The target is a hemerythrin from Alphaproteobacteria, possibly a single domain of the protein. Its binding site is mostly helical, with nonpolar patches set among charged side chains and loops.

Target sequence: MTVARKKAAHAQRGKAENAHDALVLLTAEHNEIDKLAREYERVRKTADSVEKGKAALRLCHALEGYAAIKHEVFYPAAHAVLAGKDKELLGKAAVKHDGIQDLIEKIEAMSADDPSFDSTVTVLFEQAGQLMKQEEEVLFPRLRHSHLDLLGTGERMAARRTELGTAPIDRERVRQARKVMSGR

Starting binder, a 63-residue minibinder: MSKSSFEEFEELFKELLEEFPGKSPFKLFFFFKYYFKYVYGNSSFSYEEFIEIFFKLYAKYKE

The two are predicted to dock like this:
Amino acid sequence: MTVARKKAAHAQRGKAENAHDALVLLTAEHNEIDKLAREYERVRKTADSVEKGKAALRLCHALEGYAAIKHEVFYPAAHAVLAGKDKELLGKAAVKHDGIQDLIEKIEAMSADDPSFDSTVTVLFEQAGQLMKQEEEVLFPRLRHSHLDLLGTGERMAARRTELGTAPIDRERVRQARKVMSGR
Amino acid sequence: MSKSSFEEFEELFKELLEEFPGKSPFKLFFFFKYYFKYVYGNSSFSYEEFIEIFFKLYAKYKE
């Protein structure tokens, strides 16, 4: 294969893989999470508990995928390029994600009729909003001025999201879930 | 003749609704989604389709 054919193949591959960088992808997820939170608030005002529950499920689902990709791909990549006190931003973000995950798990274990449901969902998206704003205003600018491979990290984030969506479910996990369902 | 994905969804839904009477639709939904993937593997249903079909069936069979 000549050098000219190799350059042409790389150019075509680059064009086909001209995906958004990691920060662009995360900003798009932030916008989707904001949209889902506004939809929950709109439906909450109508007192339709079924539609409210569906809106909460959409919000929690988006936040779970967002958190998983950040913990498994984005934060390790960011940690590898940030120095000194800038790594503290990742530590603080990880702690905030733990709190968000605890709220998601609480909501997923609730009925939409639970008297704490509305306030729990409201606290969830307030905390998620604080985290997203802090990252966009502080962390993301620092990463744009770093040597982070934003396109490569973005591609790894997309690939990992596909892997999580196809992971098999083992029999022991199903048995435990069924036991929990029967306890009530 | 093979069952459609919707027929598989509805059949499993009715089994679980009978097995777990009185459970909130959220708890039933999370278990159903999890169990559906275990029984049938990855499905062509999007998460949005899962939610909409499930709650439509829940309303249908709870009345």

The binder's second and third helices face a target patch around K54, L57, R58 and E108. Its second helix also meets the target stretch from I169 to M181. Every structure here, and every gain or loss, is a computational estimate and not a measurement. All mutations are in the binder, and the starting design is our first lead.

## Design 1

True or false: F20G+K23R+Y47W+E48Y is predicted to weaken binding.

Result: True, and greatly. In the current lead, binder F20 and K23 touch target M181, Y47 meets target H61, and E48 forms a salt bridge with target R58. The variant cannot be placed reliably, and no single mutation can be blamed.

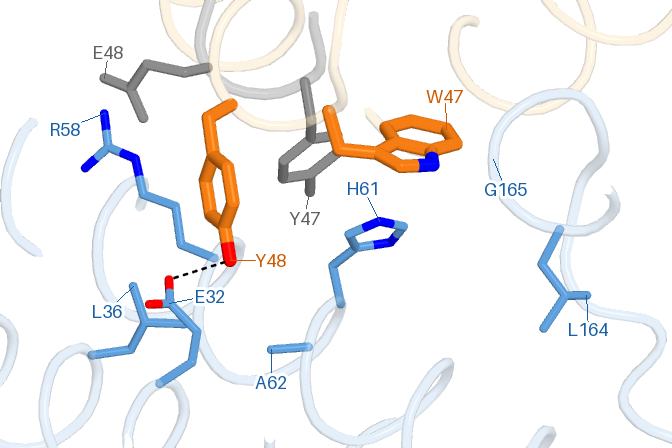
Y47W and E48Y near target R58 and H61, with old side chains gray, new ones orange and target residues blue. Dashes in these pictures mark polar contacts in a single prediction; the text follows the consensus of the predictions, so the two can differ.

## Design 2

Can you tell whether F20Y+F26L+F29N+E52I damages the modelled interface?

Result: Yes, severely. Binder F20 rests on target M181, F26 on target G53, A112 and F117, and F29 on target L57, while E52 pairs with target K54 and R58. Changing that packing and removing a charge together may be too much, but the new pose is uncertain.

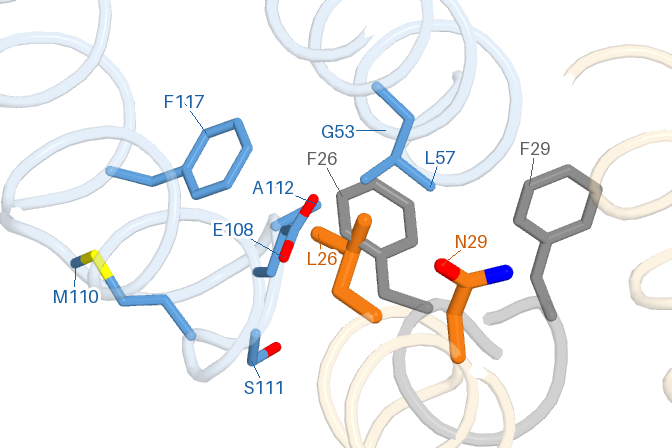
F26L and F29N with target G53, L57, A112 and F117.

## Design 3

Good or bad for predicted binding: E48R?

Result: Bad. No dependable pose emerges. The mutation turns the salt-bridge partner of target R58 into another positive charge, so attraction presumably becomes repulsion.

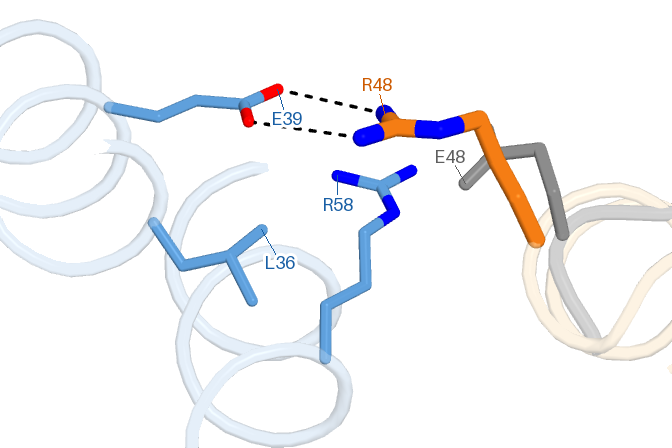
E48R beside target L36, E39 and R58.

## Design 4

Should we expect Y47W to be a downgrade from the current lead?

Result: Yes, a large one. Binder Y47 lies against target H61. Tryptophan brings a larger ring and drops the hydroxyl, but without a trustworthy pose the contacts cannot explain the loss in this sequence.

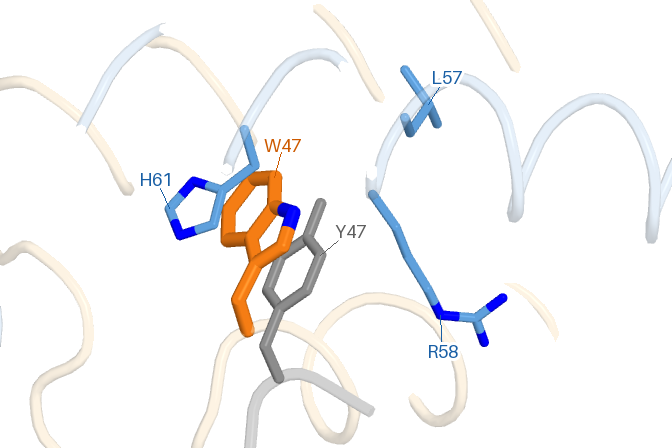
Y47W with target L57, R58 and H61.

## Design 5

True or false: E19H makes a weaker binder in the model.

Result: True. Glutamate in the binder's first helix forms a salt bridge with target R178. The variant's placement is unclear, but histidine, being mostly neutral, is unlikely to replace that pairing.

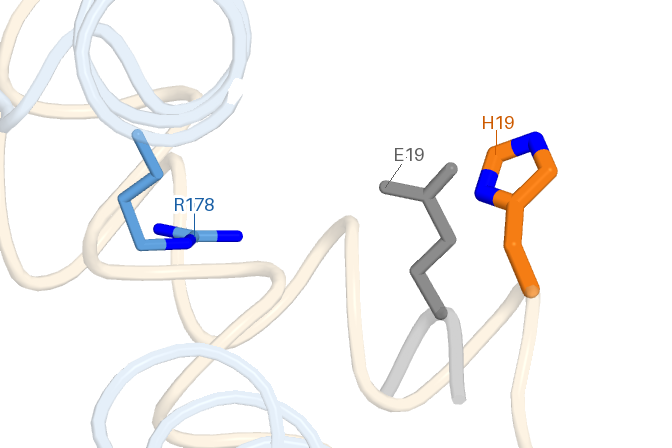
E19H and target R178.

## Design 6

Would you say F31M harms the interface?

Result: Yes, binding is predicted to suffer. Binder F31 nestles against target A177, R178 and M181. Methionine is also nonpolar, but yields no settled pose, perhaps because this patch suits a broad, rigid ring.

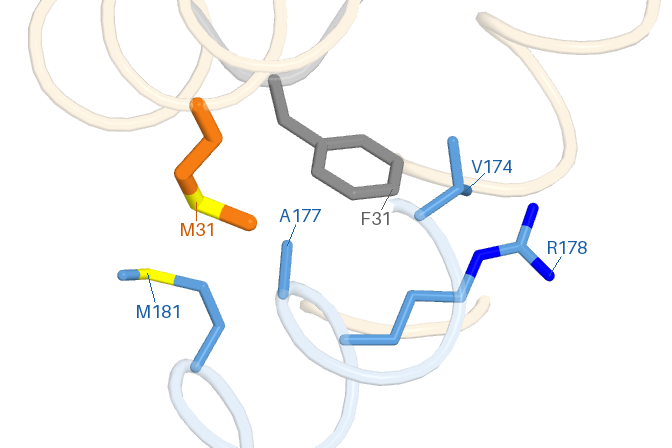
F31M among target V174, A177, R178 and M181.

## Design 7

Good or bad for modelled binding: K23L+F26T+F29Y+E52S?

Result: Very bad. Binder K23 hydrogen-bonds to the backbone of target M181, F26 and F29 cover the patch around target G53 and L57, and E52 pairs with target K54 and R58. Losing both charged side chains may matter, though the unresolved pose leaves the cause open.

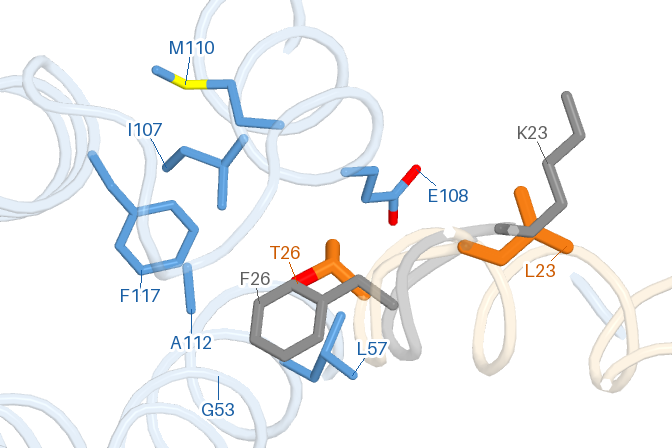
F26T and K23L, with target G53, L57, E108 and A112.

## Design 8

Is N42Y+Y47W a predicted step down from the current lead?

Result: Yes. Binder N42, in a loop, hydrogen-bonds to the backbone of target T166, and Y47 touches target H61. The model cannot position the variant. Y47W already loses alone in this background, so we learn little about N42Y.

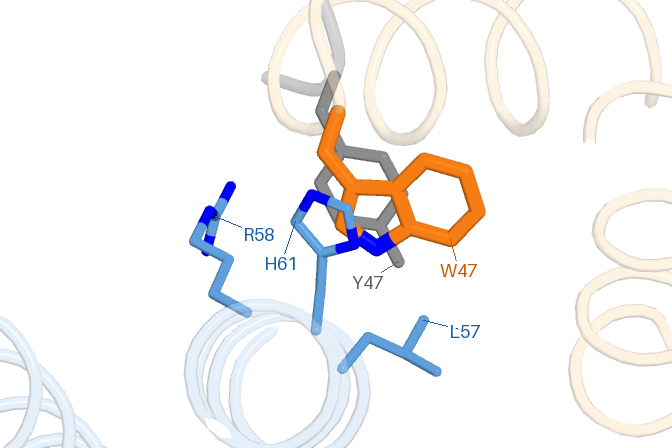
Y47W beside target L57, R58 and H61.

## Design 9

True or false: E19L+K23G+S24A+E48D lowers predicted affinity.

Result: True. Binder E19 and E48 pair with target R178 and R58, K23 reaches target M181, and S24 grazes target M110. Removing or shortening these side chains could weaken several polar links, but there is no reliable pose to check.

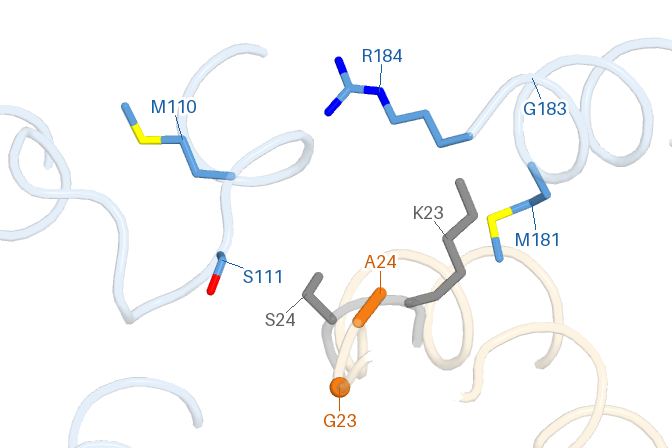
K23G and S24A laid onto the earlier design's pose, with target M110, S111 and M181.

## Design 10

Can you tell whether F30L damages the interface?

Result: No, it is predicted to benefit binding. Binder F30 touches target L57 and E108, whereas leucine keeps only E108. The smaller side chain may let the helix settle more comfortably, though the contacts alone do not explain the gain. F30L is carried forward in the current lead.

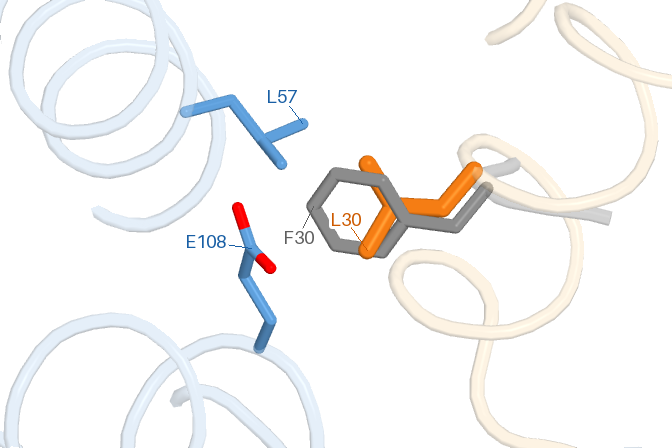
F30L with target L57 and E108.

## Design 11

Good or bad for computed binding: S24A?

Result: Very bad. Binder S24 only brushes target M110 and S111, yet the alanine variant has no clear placement. Such light contact does not explain the drop, although the serine hydroxyl might help shape the binder's own loop.

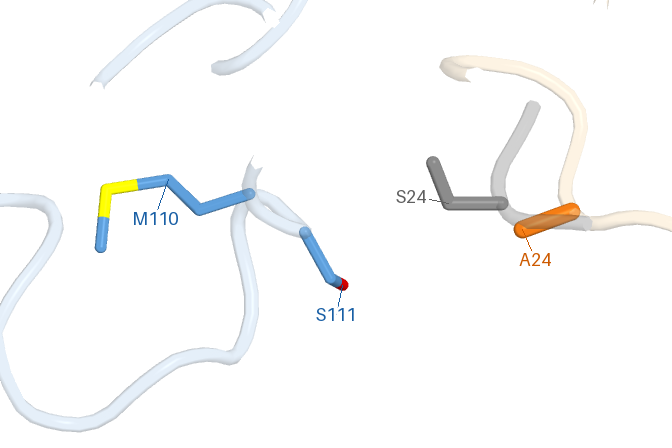
S24A near target M110 and S111.

## Design 12

Should L16F+F31L+Y35F+I51A count as a predicted downgrade?

Result: Yes, a steep one, with an uncertain pose. Binder L16, F31 and Y35 all border target R178, and I51 leans on target K54. Phenylalanine cannot make Y35's hydrogen bond to R178, and F31L again removes a ring, but the effects cannot be separated.

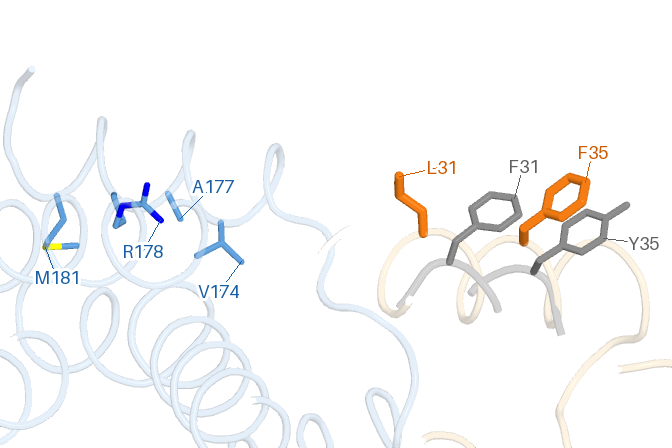
Y35F and F31L with target V174, A177, R178 and M181.

## Design 13

True or false: F20W is expected to weaken binding.

Result: True, sharply. From its loop, binder F20 rests on target M181. No convincing complex appears with tryptophan, which suggests that this spot is particular about shape and that an aromatic ring is not enough.

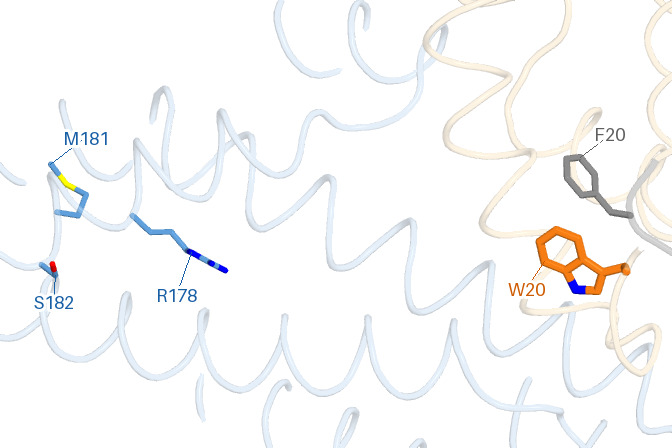
F20W beside target R178, M181 and S182.

## Design 14

Would you say E19F+F26V+K27L+F31L harms the modelled interface?

Result: Yes, badly, and the pose is unresolved. Binder F26 touches target G53 and A112, and K27 touches target A109. The set also removes E19's charge and F31's ring, both beside target R178. That echoes designs 5 and 6 without isolating a cause.

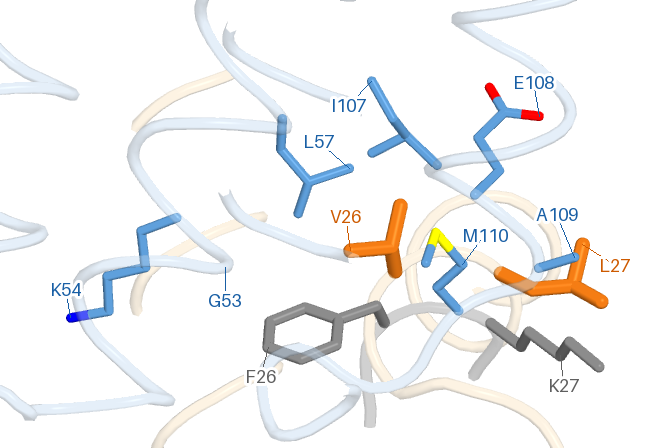
F26V and K27L with target G53, L57, E108 and A109.

## Design 15

Good or bad for predicted binding: E19D?

Result: Very bad. Aspartate keeps the negative charge that pairs with target R178, but is one carbon shorter. The variant cannot be placed with confidence, so we can only infer that reach matters as well as charge.

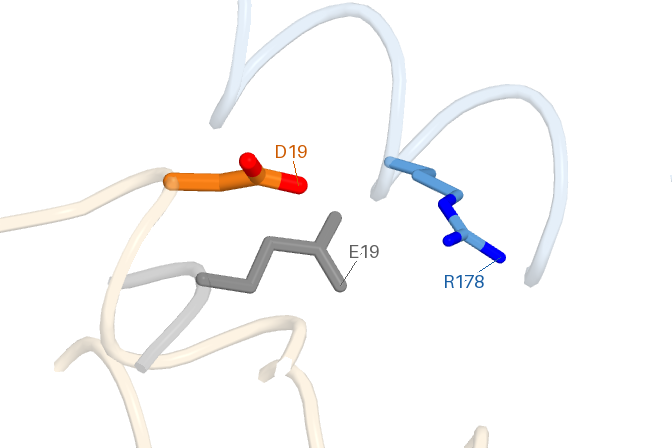
E19D with target R178.

## Design 16

Is K37S a predicted step down from the current lead?

Result: Yes. Binder K37 hydrogen-bonds to the backbone of target G165 and A167 and lies along T166 and I169. Serine merely skims target P168, apparently too short to hold this loop. Binder E48 also loses its packing against target R58.

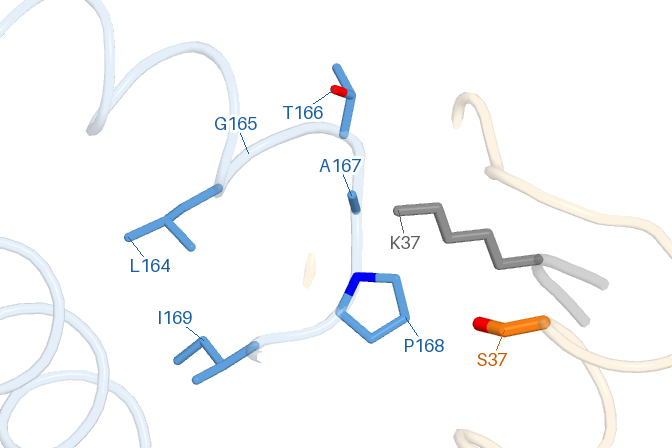
K37S and the target stretch from L164 to I169.

## Design 17

True or false: F26N+I51L lowers predicted affinity.

Result: False, it raises it. Binder F26 touches target G53 and A112. Asparagine instead touches G53 and L57 and hydrogen-bonds to the G53 backbone, which a phenyl ring cannot do. Leucine at binder position 51 keeps target K54 and adds R58.

Elsewhere, binder Y47 gains a hydrogen bond to the backbone of target L57, while K27 leaves target A109. Either mutation could be responsible for the gain, and both join the current lead.

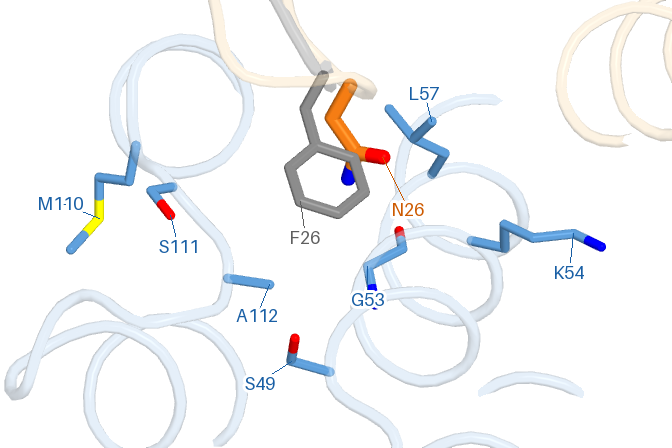
F26N with target G53, L57, M110 and A112.

## Design 18

Can you tell whether L30F+N42V+Y47W+E63N damages the interface?

Result: No, predicted binding improves, and all four are kept. Binder W47 gives up tyrosine's hydrogen bond to the backbone of target L57, but spreads across L57, R58 and H61 and hydrogen-bonds to H61. Binder V42 trades a hydrogen bond to target T166 for packing against T166 and I169. The restored F30 touches target L57 and E108, as L30 does by this stage. Binder position 63 makes no lasting contact either way.

Binder N26 moves from target G53 to backbone hydrogen bonds with E108 and M110, L51 gains target L57, and Y35 loses its hydrogen bond to target R178. No mutation earns the credit alone. Still, Y47W loses heavily in design 4 and belongs to an improvement here, suggesting that its value depends on its neighbors.

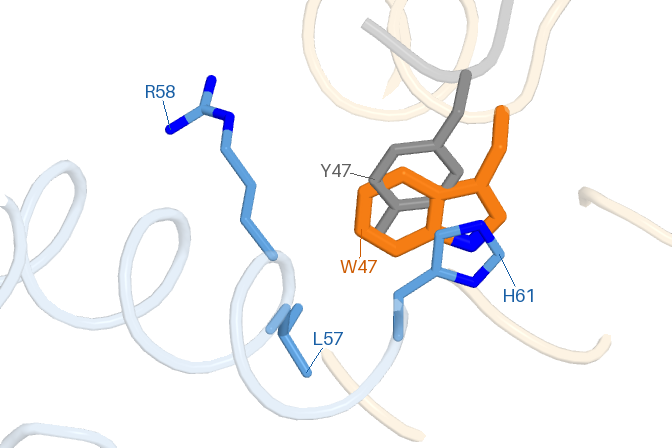
Y47W against target L57, R58 and H61.

## The final design

Design 18 is the best overall, with a confidently modelled interface and a far better predicted outcome than the start. Its net mutations are F26N+N42V+Y47W+I51L+E63N.

Final binder: MSKSSFEEFEELFKELLEEFPGKSPNKLFFFFKYYFKYVYGVSSFSWEEFLEIFFKLYAKYKN

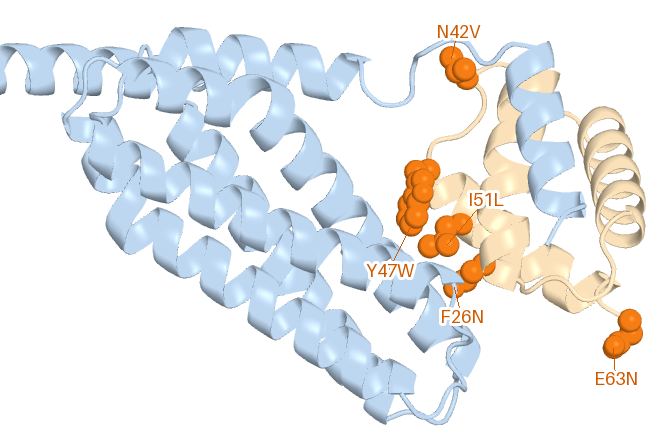
The final complex, with the target pale blue, the binder pale orange and side chains that differ from the start as orange spheres.

## What this target wants

The predictions favor acidic side chains facing the target's positive charges: binder E19 at target R178, E48 at R58, and E52 at K54 and R58. They also favor nonpolar packing on both parts of the site. Binder F20, F31, Y34, Y35, Y38 and V42 cover the target from T166 to M181, while F30, W47, L51 and F55 surround target L57.

Exposed target backbone appears to suit polar partners, such as binder K23 at M181 and N26 at E108 and M110. The support for N26, V42, W47 and L51 comes only from combinations, and binder position 30 works with leucine or phenylalanine, depending on context.

The predictions argue against reversing the binder's charge at 48, shortening or neutralizing E19, enlarging F20, replacing the F31 ring, or trimming S24 or K37. Most of those variants lack a reliable pose, so the warnings are firmer than their explanations.